Student: The target is a Toprim domain-containing protein from Archaea, possibly a single domain of it: MHYQEQGAWTRFGGIPVVVEGTRDERTLRALGFTGPIEKVNRGWDRPRLIAYLHSEYCSRPTPDRSPSVILLMDWDRTGGRIQSSIRERLMAMDCPVDEDLRNVLLRTMKPEGRTVESLWLMPHLLIH

The starting design is a 63-residue minibinder: MLTEEDRKMAEEIAEEHGLKVIKIYVEGNSLVVFLDDKKPDGRITLMFLNKKTGDYFIMTFKR

Here is the predicted structure of the unmutated complex.
């Protein structure tokens, strides 16, 4: 039985999306994402956050290095630095990450928005 | 590069959800697919699909 009641997730256990903060989390929920959301801004230092993400989502290797987490920081300078820092630390622990979603969203949001909170602009950007 | 296999996979999943493919972006191991619910309400849906595993999730832009 596929999981369909909440609209966002189907065949496996949910892959988490890691965002900067609560406003980003609220946006993803409003867009219908029902999987796990983890926030960088939770009052923890970076090593504690990385250990937690690894423990929760990266406890065993994936076949073919399929991603264990999706990283979705804002597309501004601060978000880029956070994105790179988390990617590097998780990859060093053999926890593969996805950045494909972030990269596509950047292409579709430019130049109108640089934050995950701005994703609600997407229908406006796709009208042609 | 978007292949015929990628397009067919996206279209099959979209059809299961009653949605029409508007546009497909290929990025790395992923397809990011924009879908229309075929209704006048104008909602656009995003599907993020892993080409290797077939896992996906869907988000709907509510306007």
């Amino acid at each position: 039985m596929h999981y369909q009641e909440q609209g966002a997730w189907t065949r496996f256990g949910g892959i988490p999306v890691v965002v900067e903060g609560t406003r980003d989390e609220r946006t993803l929920r409003a867009l219908g994402f029902t999987g796990p959301i983890e926030k960088v801004n939770r009052g923890w230092d970076r090593p504690r956050l990385i250990a937690y993400l690894h423990s929760e989502y990266c406890s065993r290797p994936t076949p073919d290095r399929s991603p264990s987490v999706i990283l979705l920081m804002d597309w501004d300078r601060t978000g880029g630095r956070i994105q790179s820092s988390i990617r590097e630390r998780l990859m060093a622990m053999d926890c593969p990450v996805d950045e494909d979603l972030r990269n596509v969203l950047l292409r579709t949001m430019k130049p109108e928005g640089r934050t995950v909170e701005s994703l609600w602009l997407m229908p406006h950007l796709l009208i042609h | 590069m978007l292949t015929e296999e990628d397009r067919k996979m996206a279209e099959e999943i979209a059809e299961e959800h009653g949605l029409k493919v508007i546009k497909i972006y290929v990025e790395g191991n992923s397809l990011v697919v924009f879908l229309d619910d075929k209704k006048p309400d104008g909602r656009i849906t995003l599907m993020f699909l892993n080409k290797k595993t077939g896992d996906y999730f869907i988000m709907t832009f509510k306007r």

Tutor: All structures and binding effects here come from computer predictions, not laboratory measurements.

Student: What does the first round's mutation, K62P, do?

Tutor: Binder K62, in a loop after strand 4, only grazes target A30. The mutation brings a predicted gain and enters the working design. Proline itself just brushes target L31 and P123, but the pose shifts: binder F57 picks up target F12 and binder M59 picks up target L28, while binder F34 leaves target T108. A stiffer loop may help seat the neighboring strand.

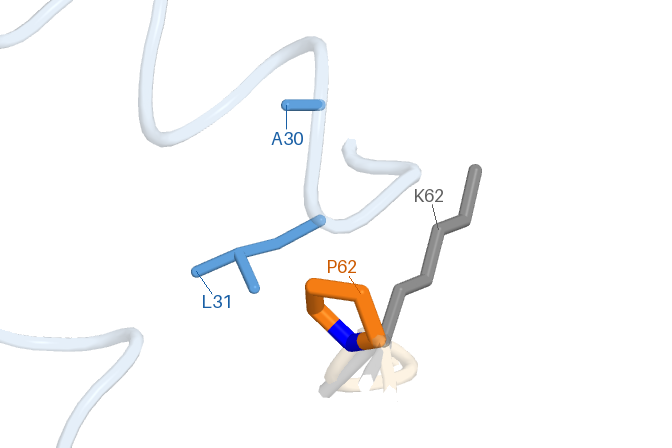
K62P near target A30 and L31, with the old side chain gray, the new one orange and target residues blue. These views use one predicted model apiece and draw its polar contacts as dashes; the description keeps to bonds found in a majority of the models.

Student: What about L46I?

Tutor: Binder L46, on strand 3, lightly touches target L101 and L105. The result is a large predicted loss, with no reliable pose, so L46 stays. Isoleucine is the same size but branches nearer the backbone, and that shape may fit poorly.

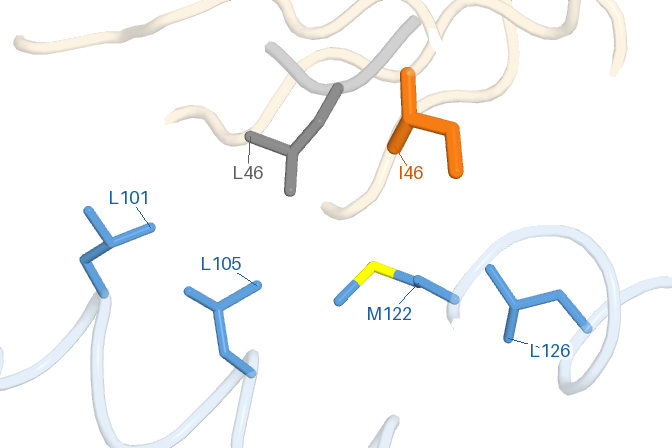
L46I with target L101, L105, M122 and L126.

Student: And Y25I, T53V, I58E and F61A together?

Tutor: Binder Y25, on strand 1, rests against target V104 and T108, and loop residue T53 grazes target R11 and S66. On strand 4, I58 skims target G32, while F61 lies against target L31, L119, M122 and P123.

The set is computed to be strongly unfavorable and is dropped. The binder docks differently, with I25 on target I70 and D98, E58 hydrogen-bonding to target L126 and H128, A61 on target R107 and T108, and V53 without a lasting contact. Removing the F61 ring from its nonpolar patch is a plausible cause, but no single mutation can be blamed.

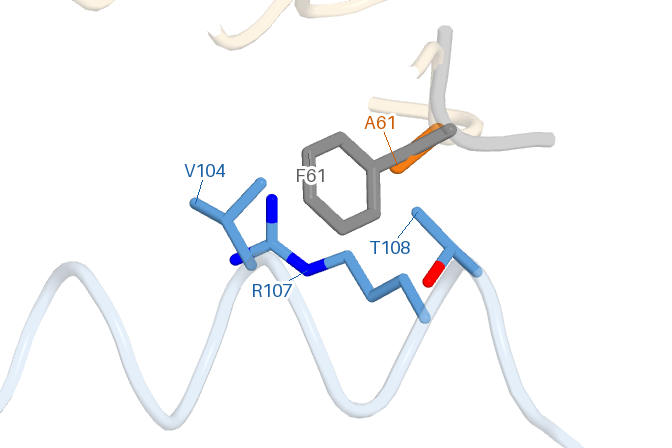
F61A with target V104, R107 and T108, the old binder overlaid on the new pose.

Student: How does F57Y fare?

Tutor: Binder F57, on strand 4, sits against target F12, F33 and I70. Tyrosine is predicted to impair binding severely, leaving no dependable pose, and is discarded. Its hydroxyl may find neither room nor a partner among these nonpolar side chains.

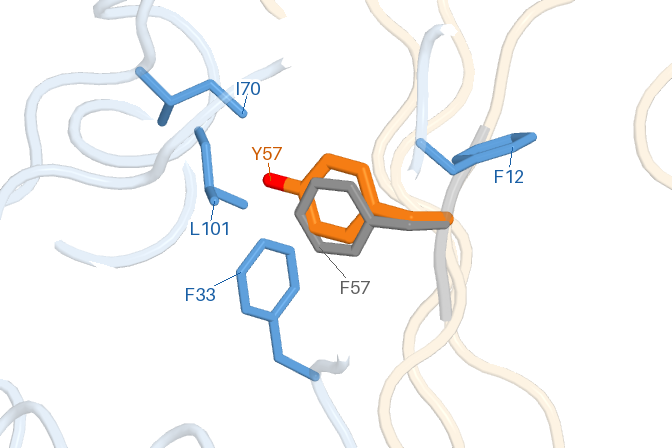
F57Y overlaid on the earlier pose, with target F12, F33, I70 and L101.

Student: What happens with D55N?

Tutor: Binder D55, also on strand 4, forms a salt bridge with target R11 and leans on target F12. This round gives a predicted loss, so aspartate remains. Asparagine only brushes target R11, probably because a neutral amide lacks the charge that attracts arginine.

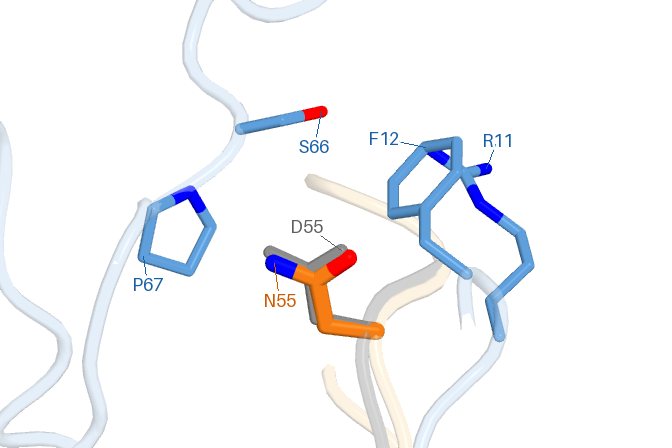
D55N with target R11, F12, S66 and P67, the old binder overlaid on the new pose.

Student: And E27I?

Tutor: Binder E27, on strand 1, lies against target D100, N103 and V104. It hydrogen-bonds to target N103 and forms a salt bridge with target R107, though it sits near the like charge of target D100. Isoleucine is computed to be highly unfavorable, with no trustworthy pose, and is rejected. The two polar interactions apparently outweigh any repulsion.

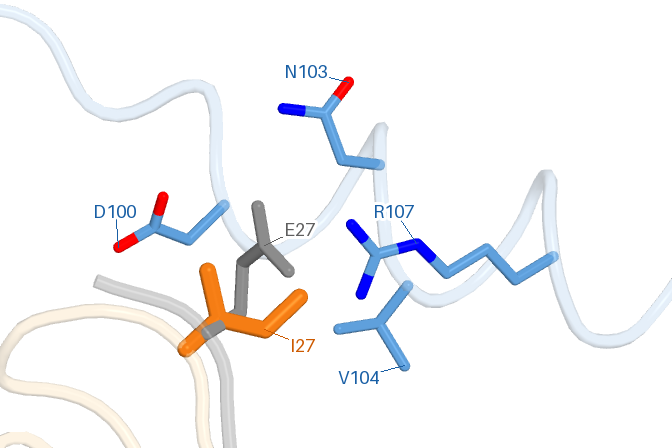
E27I with target D100, N103, V104 and R107.

Student: What does F48H do?

Tutor: Binder F48, on strand 3, presses against target I70, D98, D100 and L101. Histidine yields a large predicted gain and joins the working design. It hydrogen-bonds to target D98, and a polar ring probably suits two nearby aspartates better than a purely nonpolar one. Elsewhere, binder S30 adds a backbone hydrogen bond to target D100, binder L46 settles onto target L101, and binder Y56 meets target T10.

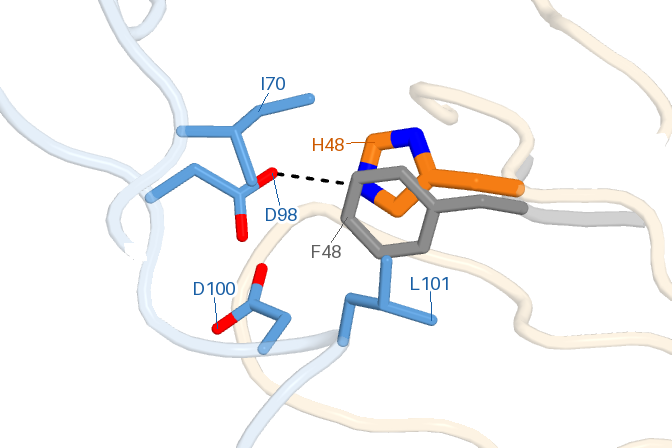
F48H with target I70, D98, D100 and L101.

Student: What does L46I do on this working design?

Tutor: Binder L46 now rests properly on target L101. The mutation is again predicted to impair binding, though less severely, and is left out. Isoleucine only skims target L101, L105 and M122. Binder F34 regains target T108, but binder Y56 loses target T10. Leucine seems better shaped to reach target L101.

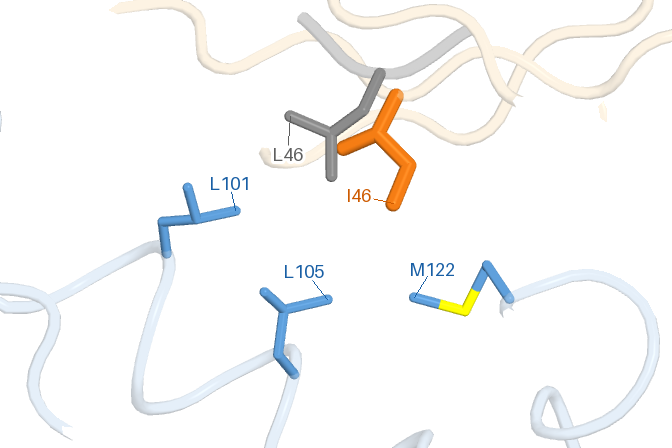
L46I with target L101, L105 and M122.

Student: How about F57A?

Tutor: At this stage binder F57 contacts target F33 and I70. A large predicted loss follows, with no reliable pose, so F57 stays. A methyl group presumably leaves most of the ring's space empty.

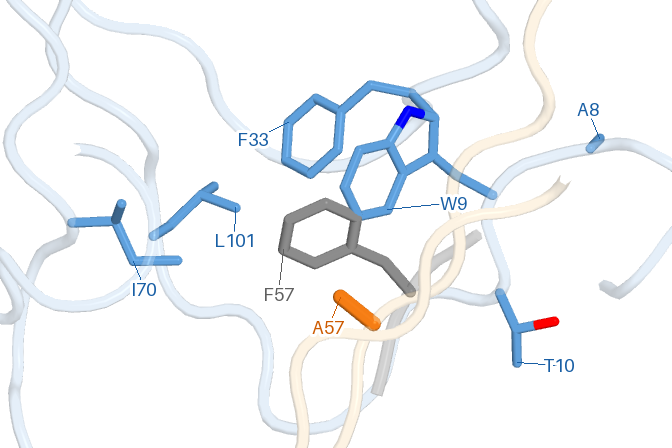
F57A with target residues including F33, I70 and L101.

Student: And F57I?

Tutor: It replaces the same ring against target F33 and I70. This too is computed to be strongly unfavorable, lacks a dependable pose and is dropped. Taken with tyrosine and alanine, it suggests that the site needs a flat, wholly nonpolar ring.

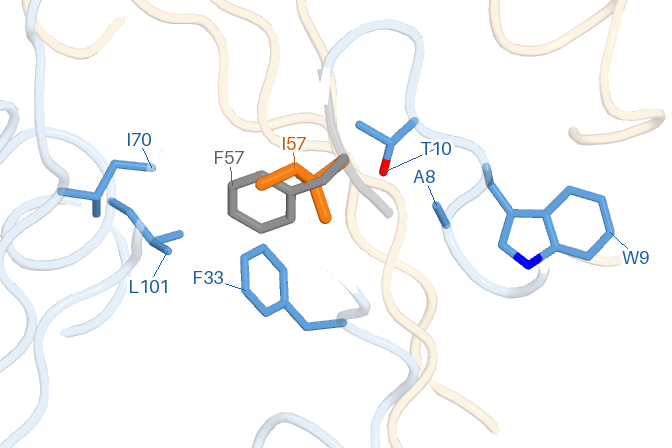
F57I overlaid on the earlier pose, with target residues including F33, I70 and L101.

Student: What comes of combining V21I, L35A, D55E and M59L?

Tutor: Binder V21 and L35, on strands 1 and 2, have no steady contact with the target. Binder D55 by now only grazes target F12, and M59, on strand 4, lies against target L31 and F33.

Together they are predicted to improve binding, and all four are carried forward. I21 and A35 still make no lasting contact, E55 brushes target T10 and G13, and L59 keeps methionine's nonpolar partners. Binder M9 and I13, in the helix, now meet target W9, and binder G54 forms a backbone hydrogen bond with target T10. The wider interface may contribute, but no one mutation can take the credit.

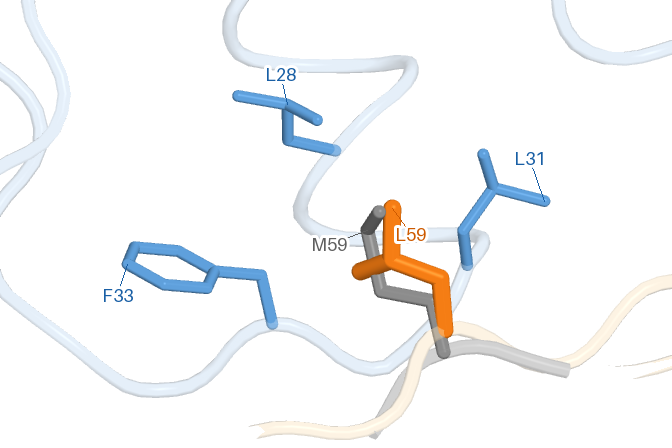
M59L with target L28, L31 and F33.

Student: What about N29L?

Tutor: Binder N29, in a loop, makes a backbone hydrogen bond to target D100. Predicted binding is essentially unchanged, so the working design stands. Leucine adds contact with target P67 and keeps the hydrogen bond, which likely does not depend on the side chain.

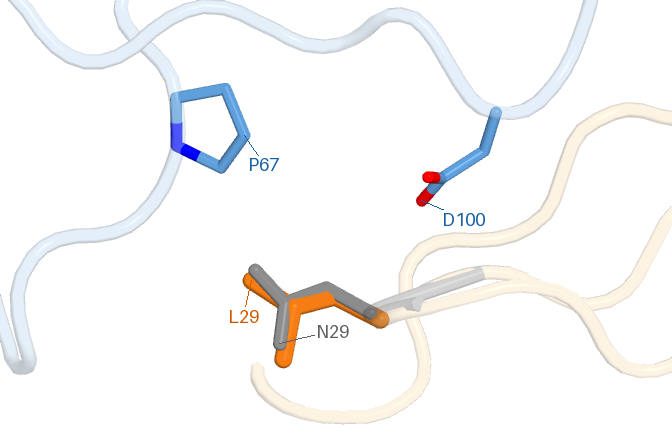
N29L with target P67 and D100.

Student: And Y25V?

Tutor: Binder Y25 still rests on target V104 and T108. The mutation is computed to be neutral and is not adopted. Valine keeps only target V104, suggesting that a small nonpolar group suffices here.

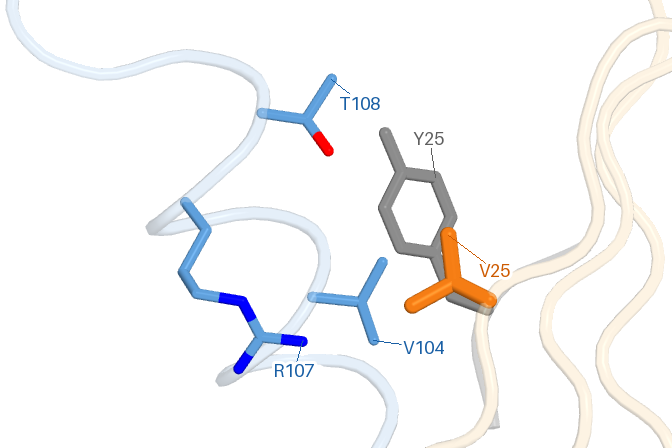
Y25V with target V104, R107 and T108.

Student: What does K20E do?

Tutor: Binder K20, on strand 1, has no steady target contact. Reversing its charge makes no real predicted difference, and lysine stays. Glutamate makes no lasting contact either, so the position is probably too remote to matter.

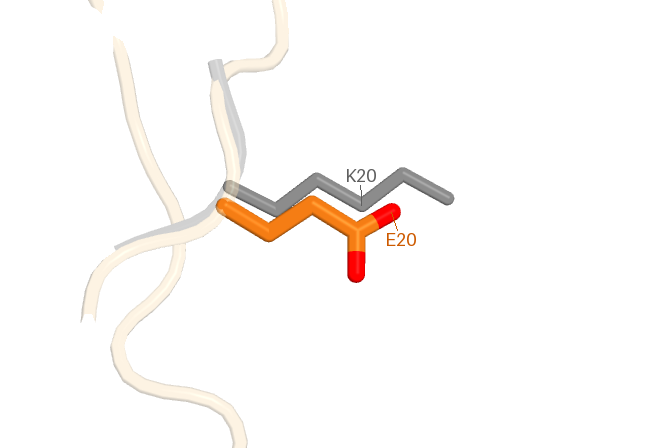
K20E, with no target residue near enough to draw.

Student: How does E12N fare?

Tutor: Binder E12, in the helix, just brushes target W9. Predicted binding holds level, and E12 is retained. Asparagine has no steady contact, binder M9 and I13 leave target W9, and binder G54 loses its bond to target T10. Those contacts therefore seem dispensable, which weakens them as an explanation for the earlier combined gain.

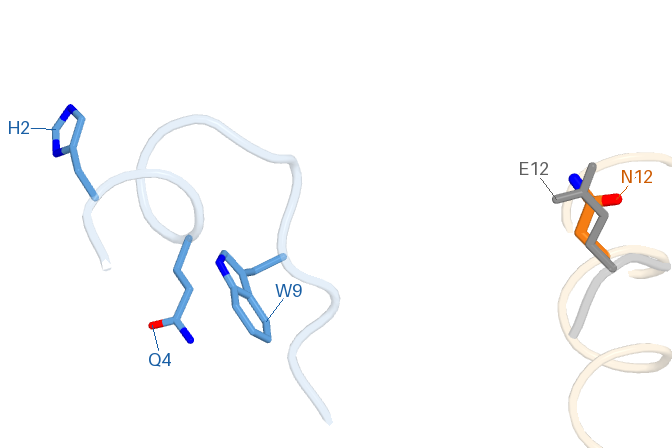
E12N with target H2, Q4 and W9.

Student: And L46Y?

Tutor: Binder L46 still sits on target L101. Tyrosine causes a large predicted loss and is rejected. It touches target L101 and V104, while binder H48 gains target D100 and binder K52 gains target D64. However, binder Y25 leaves target T108, and binder E27 loses both its packing and its hydrogen bond with target N103. The bulky ring may push strand 1 out of place. As with isoleucine, shape seems to be the issue.

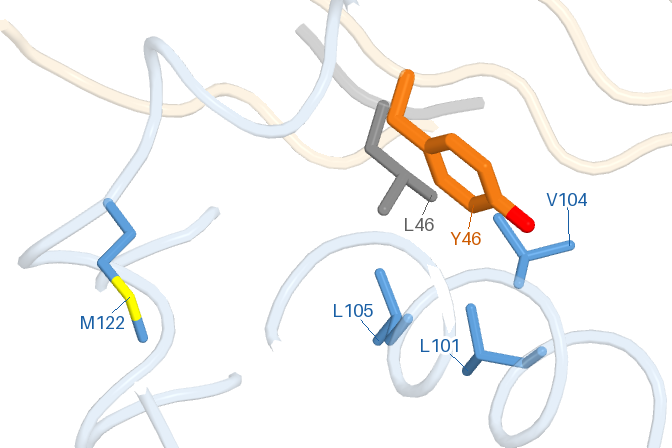
L46Y with target L101, V104, L105 and M122.

Student: What about R63K?

Tutor: Binder R63, the C-terminal residue, has no steady target contact in the working design. The swap is computed to have little effect, so arginine remains. Lysine keeps the charge and is equally detached. Binder F57 loses target F12, a change that the contacts at position 63 do not explain.

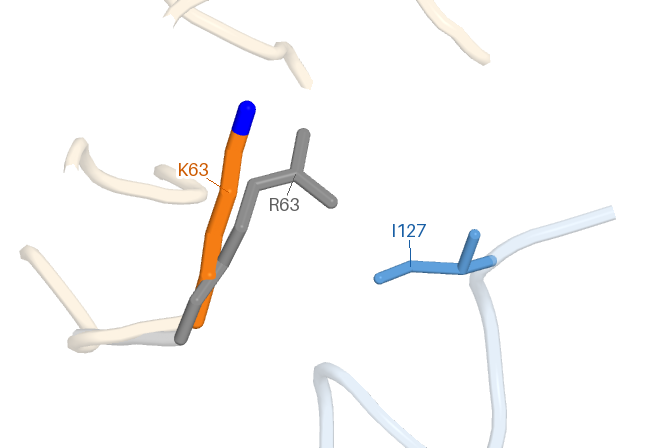
R63K with target I127.

Student: Which design comes out best overall?

Tutor: The one carrying V21I, L35A, F48H, D55E, M59L and K62P. It shows a large predicted gain over the start, and its modelled interface is confident.

Its sequence is: MLTEEDRKMAEEIAEEHGLKIIKIYVEGNSLVVFADDKKPDGRITLMHLNKKTGEYFILTFPR

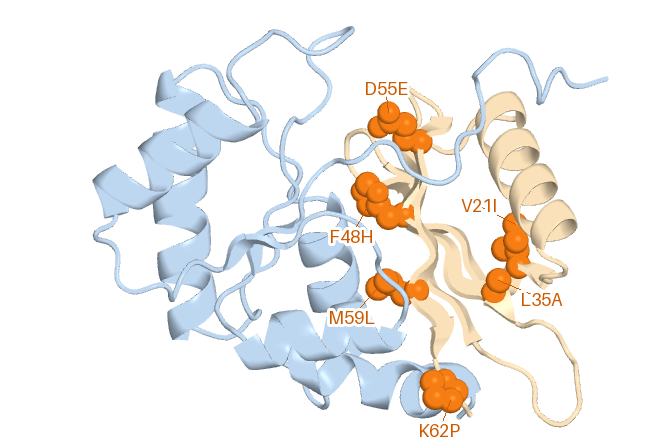
The final complex, with the target pale blue, the binder pale orange and side chains that differ from the start as orange spheres.

Student: So what does this target want from a binder?

Tutor: The predictions favor a sheet with a nonpolar center and well-placed polar partners. Binder position 57 needs phenylalanine against target F12, F33, I70 and L101, and position 46 prefers leucine on target L101. Binder L59 and F61 cover the nonpolar patch around target L31, though neither is tested alone. Backbone hydrogen bonds from binder G54 and Y56 to target T10, and from binder T60 to target L31, hold strand 4 alongside.

On the polar side, they favor histidine at binder position 48 for target D98, and glutamate at 27 for target N103 and R107. Proline at 62 also helps predicted binding, and ends up against target W120. Binder positions 12, 20, 25, 29 and 63 tolerate the single mutations tried.

They disfavor shrinking or hydroxylating binder F57, putting isoleucine or tyrosine at 46, replacing the glutamate at 27 with a nonpolar group, neutralizing 55 while it pairs with target R11, and leaving a purely nonpolar ring at 48 beside the target's aspartates.